Q: A glycine, the one residue with no side chain, sits in a helix in the middle of this binding site. The target is an HTH-type transcriptional repressor KstR2 C-terminal domain-containing protein from Agromyces.

Target sequence: MLAAILADASRGLLDGGRRTIAAAGEPAGALRDLIRFHVDFALANADVIRVQDRDLGSLDEADAHEVRRLQREYVELWVGVLARLRPDRAESELRIRAHAAFGLINSTPHSARIHGRRPADRVVRGILEDMAWSSLTS

Starting minibinder: SSFFGFSFVSFFEMFLDFFEDFIDDGDGLDPKDIKLAIKLLKNAKKALEKLLKYYEEYLEDGDDPEEAKWITKALRKYIKAIEKIIKRLEKLL

The predicted pose of the binder on its target:
Amino acid sequence: MLAAILADASRGLLDGGRRTIAAAGEPAGALRDLIRFHVDFALANADVIRVQDRDLGSLDEADAHEVRRLQREYVELWVGVLARLRPDRAESELRIRAHAAFGLINSTPHSARIHGRRPADRVVRGILEDMAWSSLTS
Amino acid sequence: SSFFGFSFVSFFEMFLDFFEDFIDDGDGLDPKDIKLAIKLLKNAKKALEKLLKYYEEYLEDGDDPEEAKWITKALRKYIKAIEKIIKRLEKLL
């Protein structure tokens, strides 16, 4: 149950990320679109998927492995876009940047109940999108 | 008990695992990568602090104070986790 929910969400994120990159023209545009897509996904799924703290430690090894595999593939999409944008930067730097941006976006708890008002949603999106862009490109 | 959105728990643990593994490699790390990690984690912390302030104001003025309490509690926990990682990285310099 939990494992299937996480795997489905991770596949949705990966597939959506791939489509976003394929539709984009230039690397900078791809990066902006990918940030927006990720923030959209996080905000849209916050109320659909809720997991109690104690349930996360109960994933069996095979299910946890599959979820982590999908998440690693998704990180590789971001690293690939960053490598196109800055081919002069070392892979270690690009991975640090990608993971820091994920930590920012993924550390934001979110609720459709509070964000049903458009101005509130815009404020949170703005903070996440601007700081993610700065962390990835600075 | 408490509720988390899918993306917070799964990807936040991946975020923590990456930087924990990075720190564990300590002696072999390029100082430039350590300084970059610190800079970016400080920027992430600033963004979370802005979000925390936003939700604290929502707690005072908004229609759903219990949801805002849950969110602010989670944000404080994440800010503390980032601070611990920053301190550990600074010791490697």

How do they fit together?

A: All structures and outcomes here are computed rather than measured, so they are plausible but unconfirmed. Binder helix 1, rich in phenylalanine, covers that glycine, target G103, and nearby I96, H99 and A100. Helix 2 runs across target L104, M131 and V124, while helix 3 meets target P109, R50 and R113. Each trial is compared with the reference, the best design so far.

Q: What does Y55F, in binder helix 2, do?

A: The predicted effect is negative. Y55 rests against target I114 and hydrogen bonds to H115, whereas F55, lacking the hydroxyl, lies against target V124. The binder shifts, and its D64 loses a salt bridge to target R113. A polar group here may help set the pose. The starting design remains the reference.

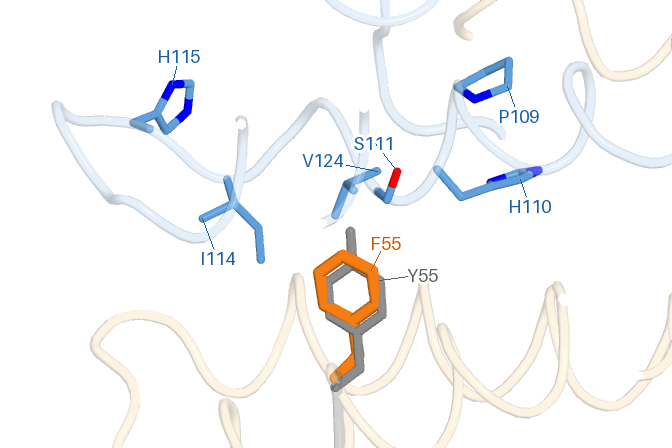
Y55F near target I114, H115 and V124, with the old side chain gray, the new one orange and target residues blue. These views use one predicted model apiece and draw its polar contacts as dashes; the text follows the consensus of the predictions, so the two can differ.

Q: And F15M, in helix 1?

A: It comes out ahead in the prediction and becomes the reference. F15 covers target A100 and G103, while M15 covers H99 and G103. A glycine leaves the helix backbone exposed, and flexible methionine may fit that shallow surface better than a rigid ring.

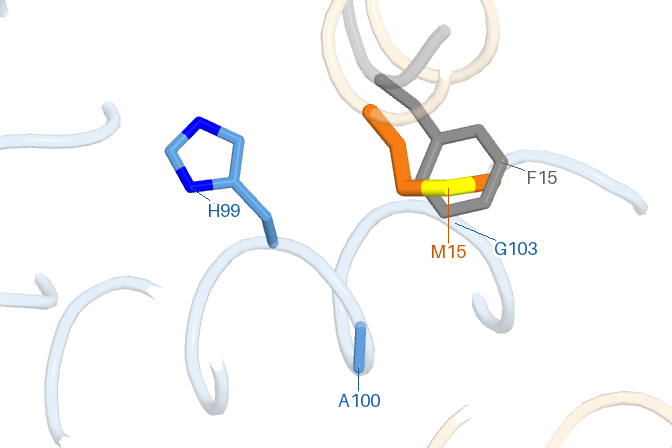
F15M beside target H99, A100 and G103.

Q: What about S1E and F6M in the binder's opening loop, with A68D in helix 3?

A: The prediction is essentially unchanged, so they are not kept. E1 gives up the backbone hydrogen bond from S1 to target D53. Before and after, position 6 only grazes the target around I49, as position 68 does at I114. The salt bridge from binder D64 also goes, with no evident net cost.

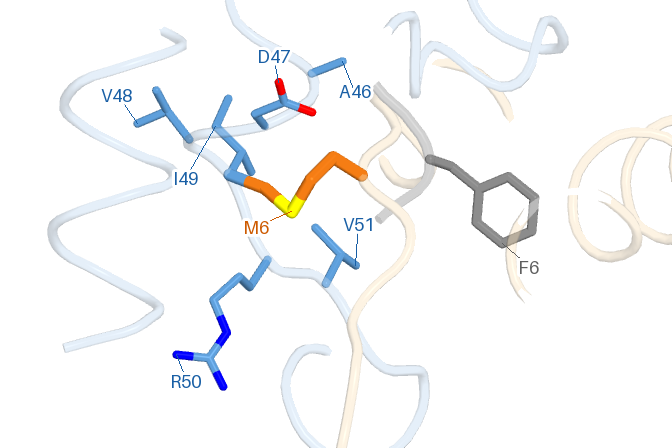
F6M near target I49, R50 and V51, with the old binder overlaid on the new pose.

Q: How does D33L, in helix 2, fare?

A: It comes out about level, and the reference stands. D33 hydrogen bonds to target S92 and touches I96. Leucine keeps the I96 contact and replaces the bond with packing against target E93, apparently an even trade.

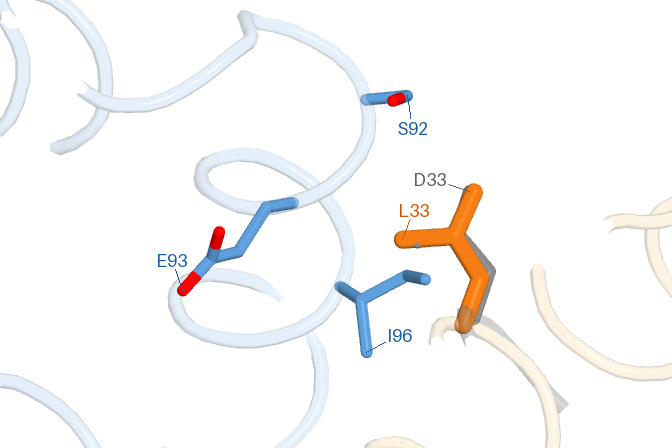
D33L beside target S92, E93 and I96.

Q: What happens with Y55Q?

A: The calculation has no clear preference, and Y55 stays. In this reference the tyrosine lies against target V124, without its earlier bond to H115. Glutamine finds no lasting partner, and binder D64 and E67 lose links to target R113 and S111, respectively. Since glutamine is tolerated here, a missing H115 bond may not fully explain the Y55F result.

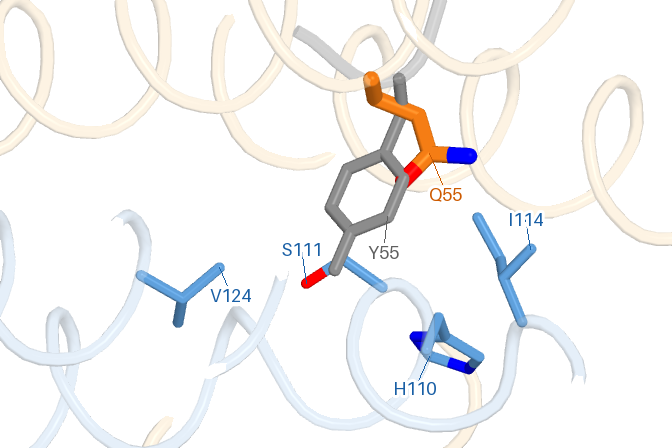
Y55Q with target H110, S111, I114 and V124.

Q: And F4S, in the opening loop?

A: The predicted effect is neutral, and the substitution is dropped. F4 only brushes target R50 and P109, and serine makes no persistent contact. Although the binder shifts, the ring seems to contribute little in this reference.

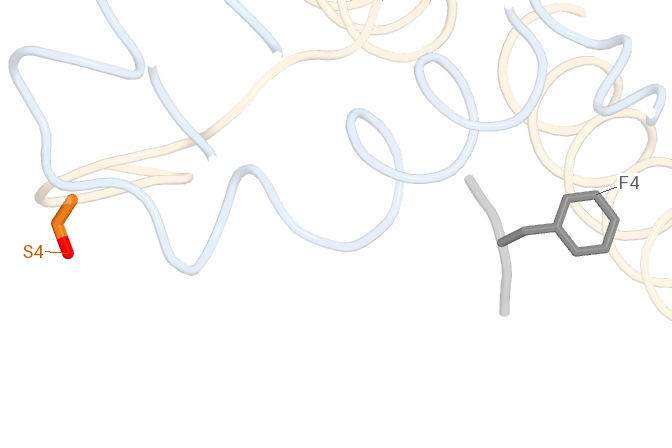
F4S, with the old binder overlaid on the new pose and no target residue close enough to draw.

Q: What about V9T and F22Y in helix 1, plus L75M in helix 3?

A: Together they roughly tie with the reference, which stays. Position 9 swaps a faint contact with target D53 for one with N106. Either ring at position 22 rests on target I96, and either side chain at 75 skims target S107 and P109. These conservative substitutions leave the local packing much as it is.

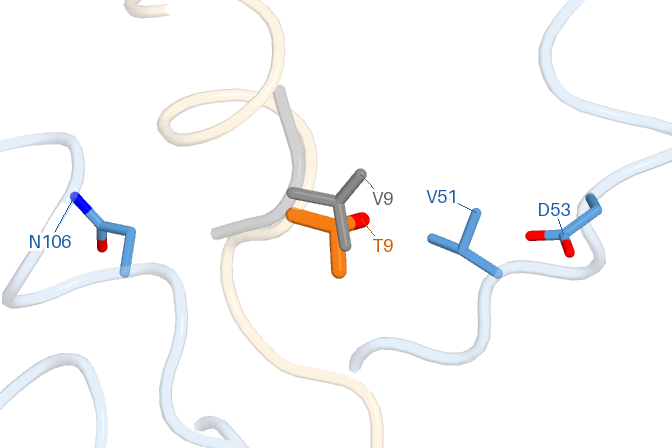
V9T near target V51, D53 and N106.

Q: How do S1H in the opening loop and L36Q and Y55A in helix 2 turn out?

A: They are strongly disfavored by the calculation and discarded. In the reference, binder S1 bonds to target D53, L36 lies against target E93, I96 and R97, and Y55 meets target V124. The variant cannot be placed reliably, so its contacts are unknown. Removing hydrophobic packing near both ends of helix 2 may be too much, but no single substitution can be blamed.

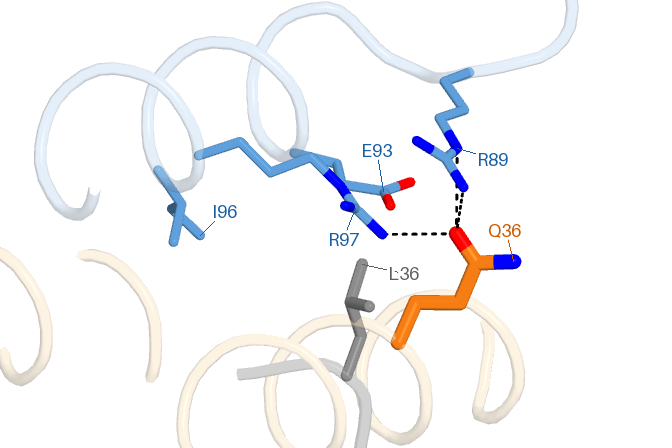
L36Q with target R89, E93, I96 and R97.

Q: And F6W in the opening loop, L40Y in helix 2 and Y78S in helix 3?

A: This set is predicted to weaken binding greatly and is not kept. W6 makes fuller contact with target I49. However, L40 nestles among target I96, R97, A100 and S135, while Y40 retains only R97, adding a hydrogen bond to it. S78 loses the tyrosine's contact with target S107. Extra bulk at 40 or the missing ring at 78 could be responsible.

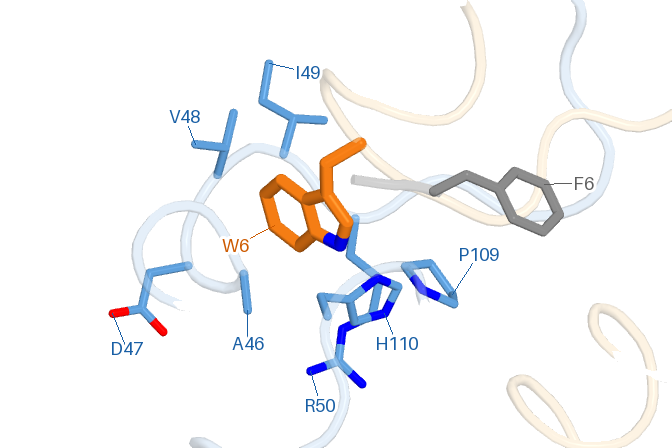
F6W near target I49, R50 and P109, with the old binder overlaid on the new pose.

Q: What does K50Q do in helix 2?

A: It leaves the prediction about where it is, so K50 stays. Lysine and glutamine both just reach target I127, which suggests the charge matters little here.

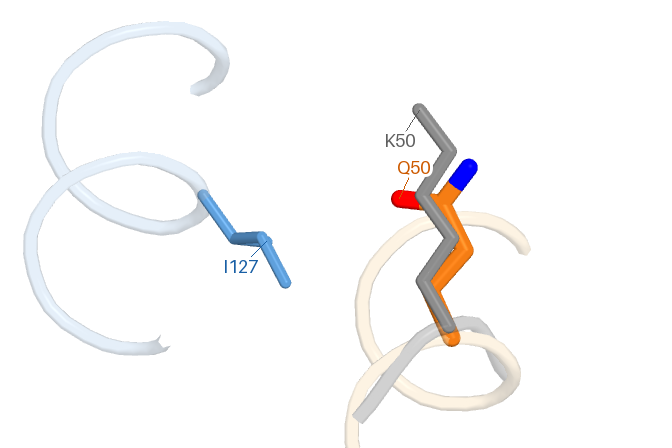
K50Q beside target I127.

Q: And S2N, near the binder's N-terminus?

A: The calculation is indifferent, and the reference holds. Neither small polar side chain engages the target consistently.

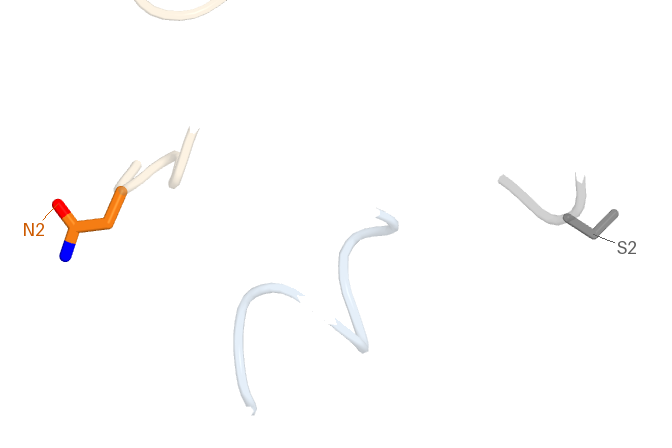
S2N, with the old binder overlaid on the new pose and no target residue within drawing range.

Q: What about F6R in the opening loop, M14H in helix 1 and A37W in helix 2?

A: The combination comes out behind in the prediction and is set aside. M14 lies against target Q71, V75 and H99, and histidine holds none of them. W37 settles on target I96, while R6 makes only glancing contacts. The binder moves, and its S10 loses a hydrogen bond to target Q71. Lost methionine packing is a plausible cause, though the trial does not isolate it.

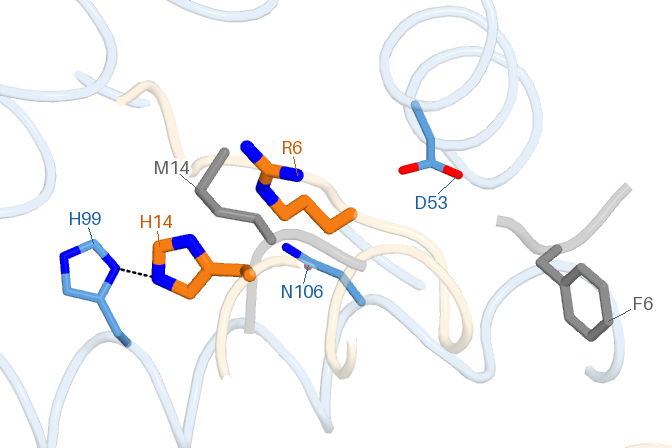
F6R and M14H with target D53, H99 and N106, the old binder overlaid on the new pose.

Q: How does L40Q fare in helix 2?

A: It is favored by the calculation and joins F15M in the reference. Glutamine gives up leucine's contact with target A100, keeps I96, R97 and S135, and adds a hydrogen bond to the backbone of target S135. This partly polar spot seems to suit a slender chain with a polar tip. The bulkier tyrosine also forms a hydrogen bond, but keeps less of the packing.

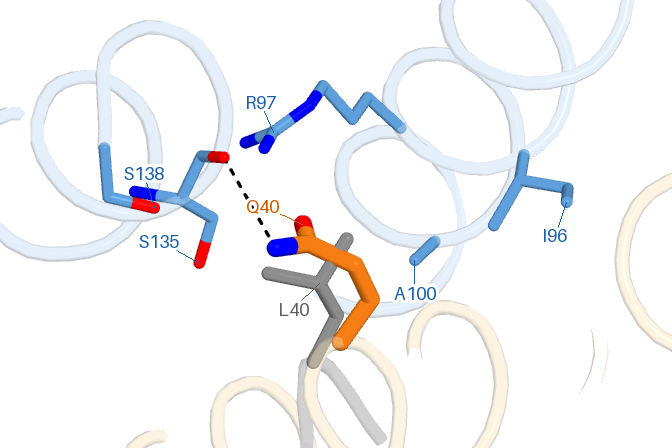
L40Q among target I96, R97, A100, S135 and S138.

Q: And F3L in the opening loop, N43Y in helix 2 and Y78H in helix 3?

A: These are predicted to strengthen binding, and all enter the reference. N43 hardly reaches the target, whereas Y43 lies across target M131, S134 and S135. H78 keeps a ring against target S107 and adds a hydrogen bond to its backbone. L3 brushes target I49 and R50, where F3 has no stable partner. The broader packing and the new bond are both plausible contributors, but the credit belongs to the set.

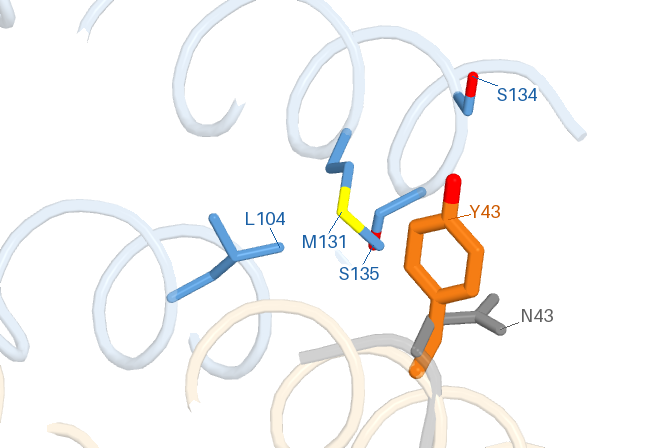
N43Y beside target L104, M131, S134 and S135.

Q: What does F11I do in helix 1?

A: The predicted effect is negligible, and F11 stays. Both side chains contact target L13 and N106, but isoleucine trades target Q71 and Y74 for F102. An aromatic ring seems not to be essential.

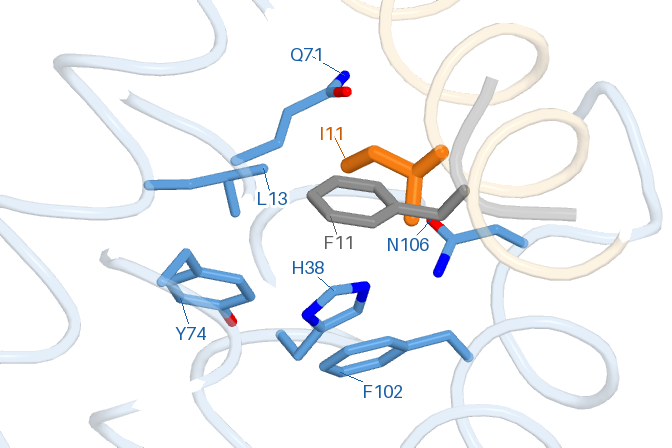
F11I among target L13, Q71, Y74, F102 and N106.

Q: And F11W?

A: It also comes out about even and is not adopted. Tryptophan keeps the phenylalanine's partners and adds target F102. This pocket appears to accept hydrophobic side chains of several sizes without rewarding extra contact.

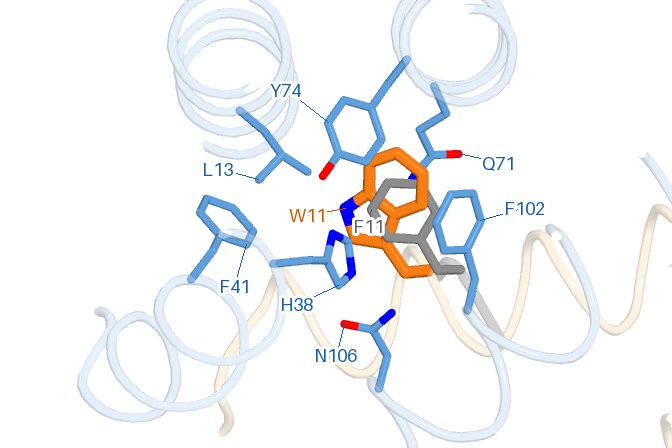
F11W among target L13, Q71, Y74, F102 and N106.

Q: What about S7F in the opening loop, Y54F in helix 2 and E67D in helix 3?

A: There is no clear predicted change, so the reference stands. F7 reaches target L6, A9, S10 and L13, where serine has no firm contact. F54 matches the tyrosine's packing on target A120, V123 and V124. The shorter D67 keeps a hydrogen bond to target S111 but loses the salt bridges to R50 and R113. Gains and losses may cancel, or each may be small.

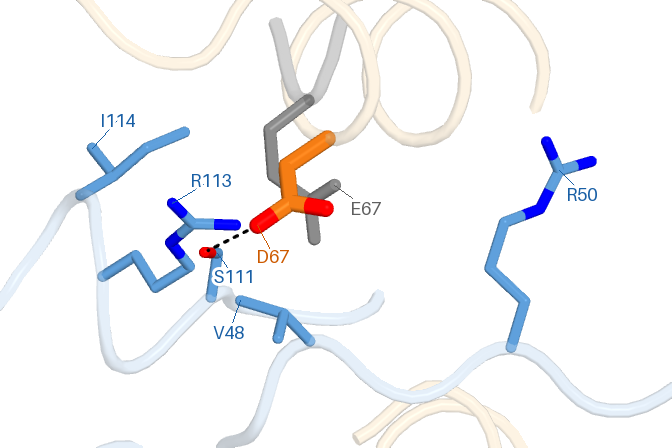
E67D near target R50, S111, R113 and I114.

Q: How does A44V, in helix 2, turn out?

A: It draws level in the prediction, and A44 stays. Valine keeps target L104 and adds A100, but binder L48 loses its own contact with L104. The extra bulk seems merely to redistribute packing.

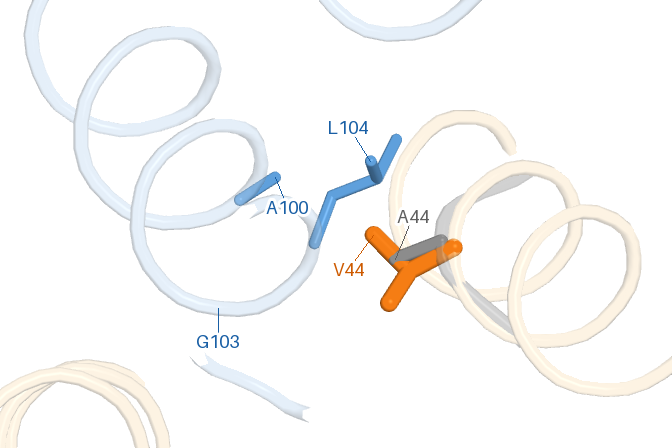
A44V beside target A100, G103 and L104.

Q: And F19I, Y55R and E67S, one in each binder helix?

A: The predicted effect is strongly negative, and none is kept. In the reference, binder F19 covers target I96, H99 and A100. Y55 sits among target T108, I114, H115 and V124, again bonding to H115, and E67 pairs with target R50 and R113. None of the replacements holds a steady contact, and the pose changes. Losing several anchors at once probably explains this, though their shares are unknown.

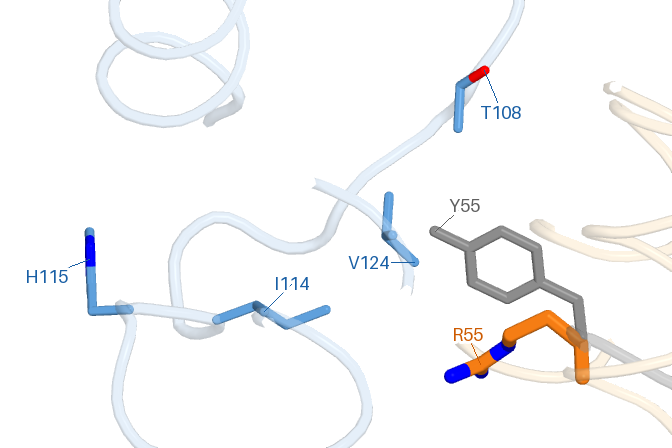
Y55R with target T108, I114, H115 and V124.

Q: Which design is best overall?

A: The one carrying F3L, F15M, L40Q, N43Y and Y78H. It comes out far ahead of the start in the prediction, with a confidently modelled interface.

Its sequence: SSLFGFSFVSFFEMMLDFFEDFIDDGDGLDPKDIKLAIKQLKYAKKALEKLLKYYEEYLEDGDDPEEAKWITKALRKHIKAIEKIIKRLEKLL

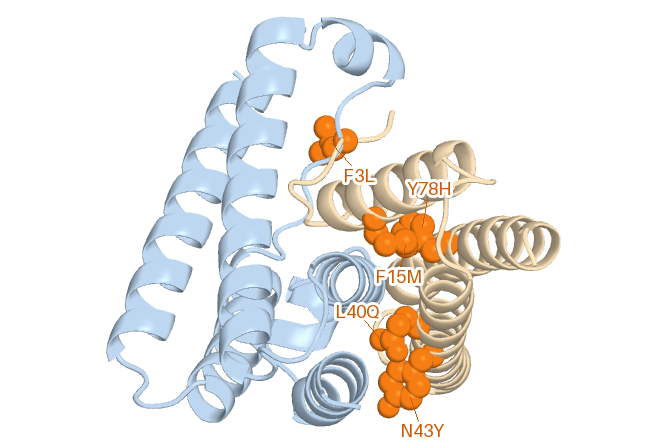
The final complex, with the target pale blue, the binder pale orange and side chains that differ from the start as orange spheres.

Q: What does this target want from a binder?

A: The predictions favor a hydrophobic helix 1 over target I96 to G103, with flexible methionine at binder position 15, flanked by M14, F18 and F19. Position 11 accepts several hydrophobic shapes. On helix 2 they favor glutamine at 40, bonding to target S135. Tyrosine at 43 over target M131 and histidine at 78 against target S107 are favored as a set with L3. Binder L36, Y55 and acidic E67 also carry the modelled interface, although Y55Q and a set containing E67D are tolerated.

The predictions argue against phenylalanine at 55 and against replacing several engaged side chains together, as in the sets that alter 36 and 55, 40 and 78, or 19, 55 and 67. The set that removes M14 is also disfavored. Substitutions confined to the opening loop make little predicted difference.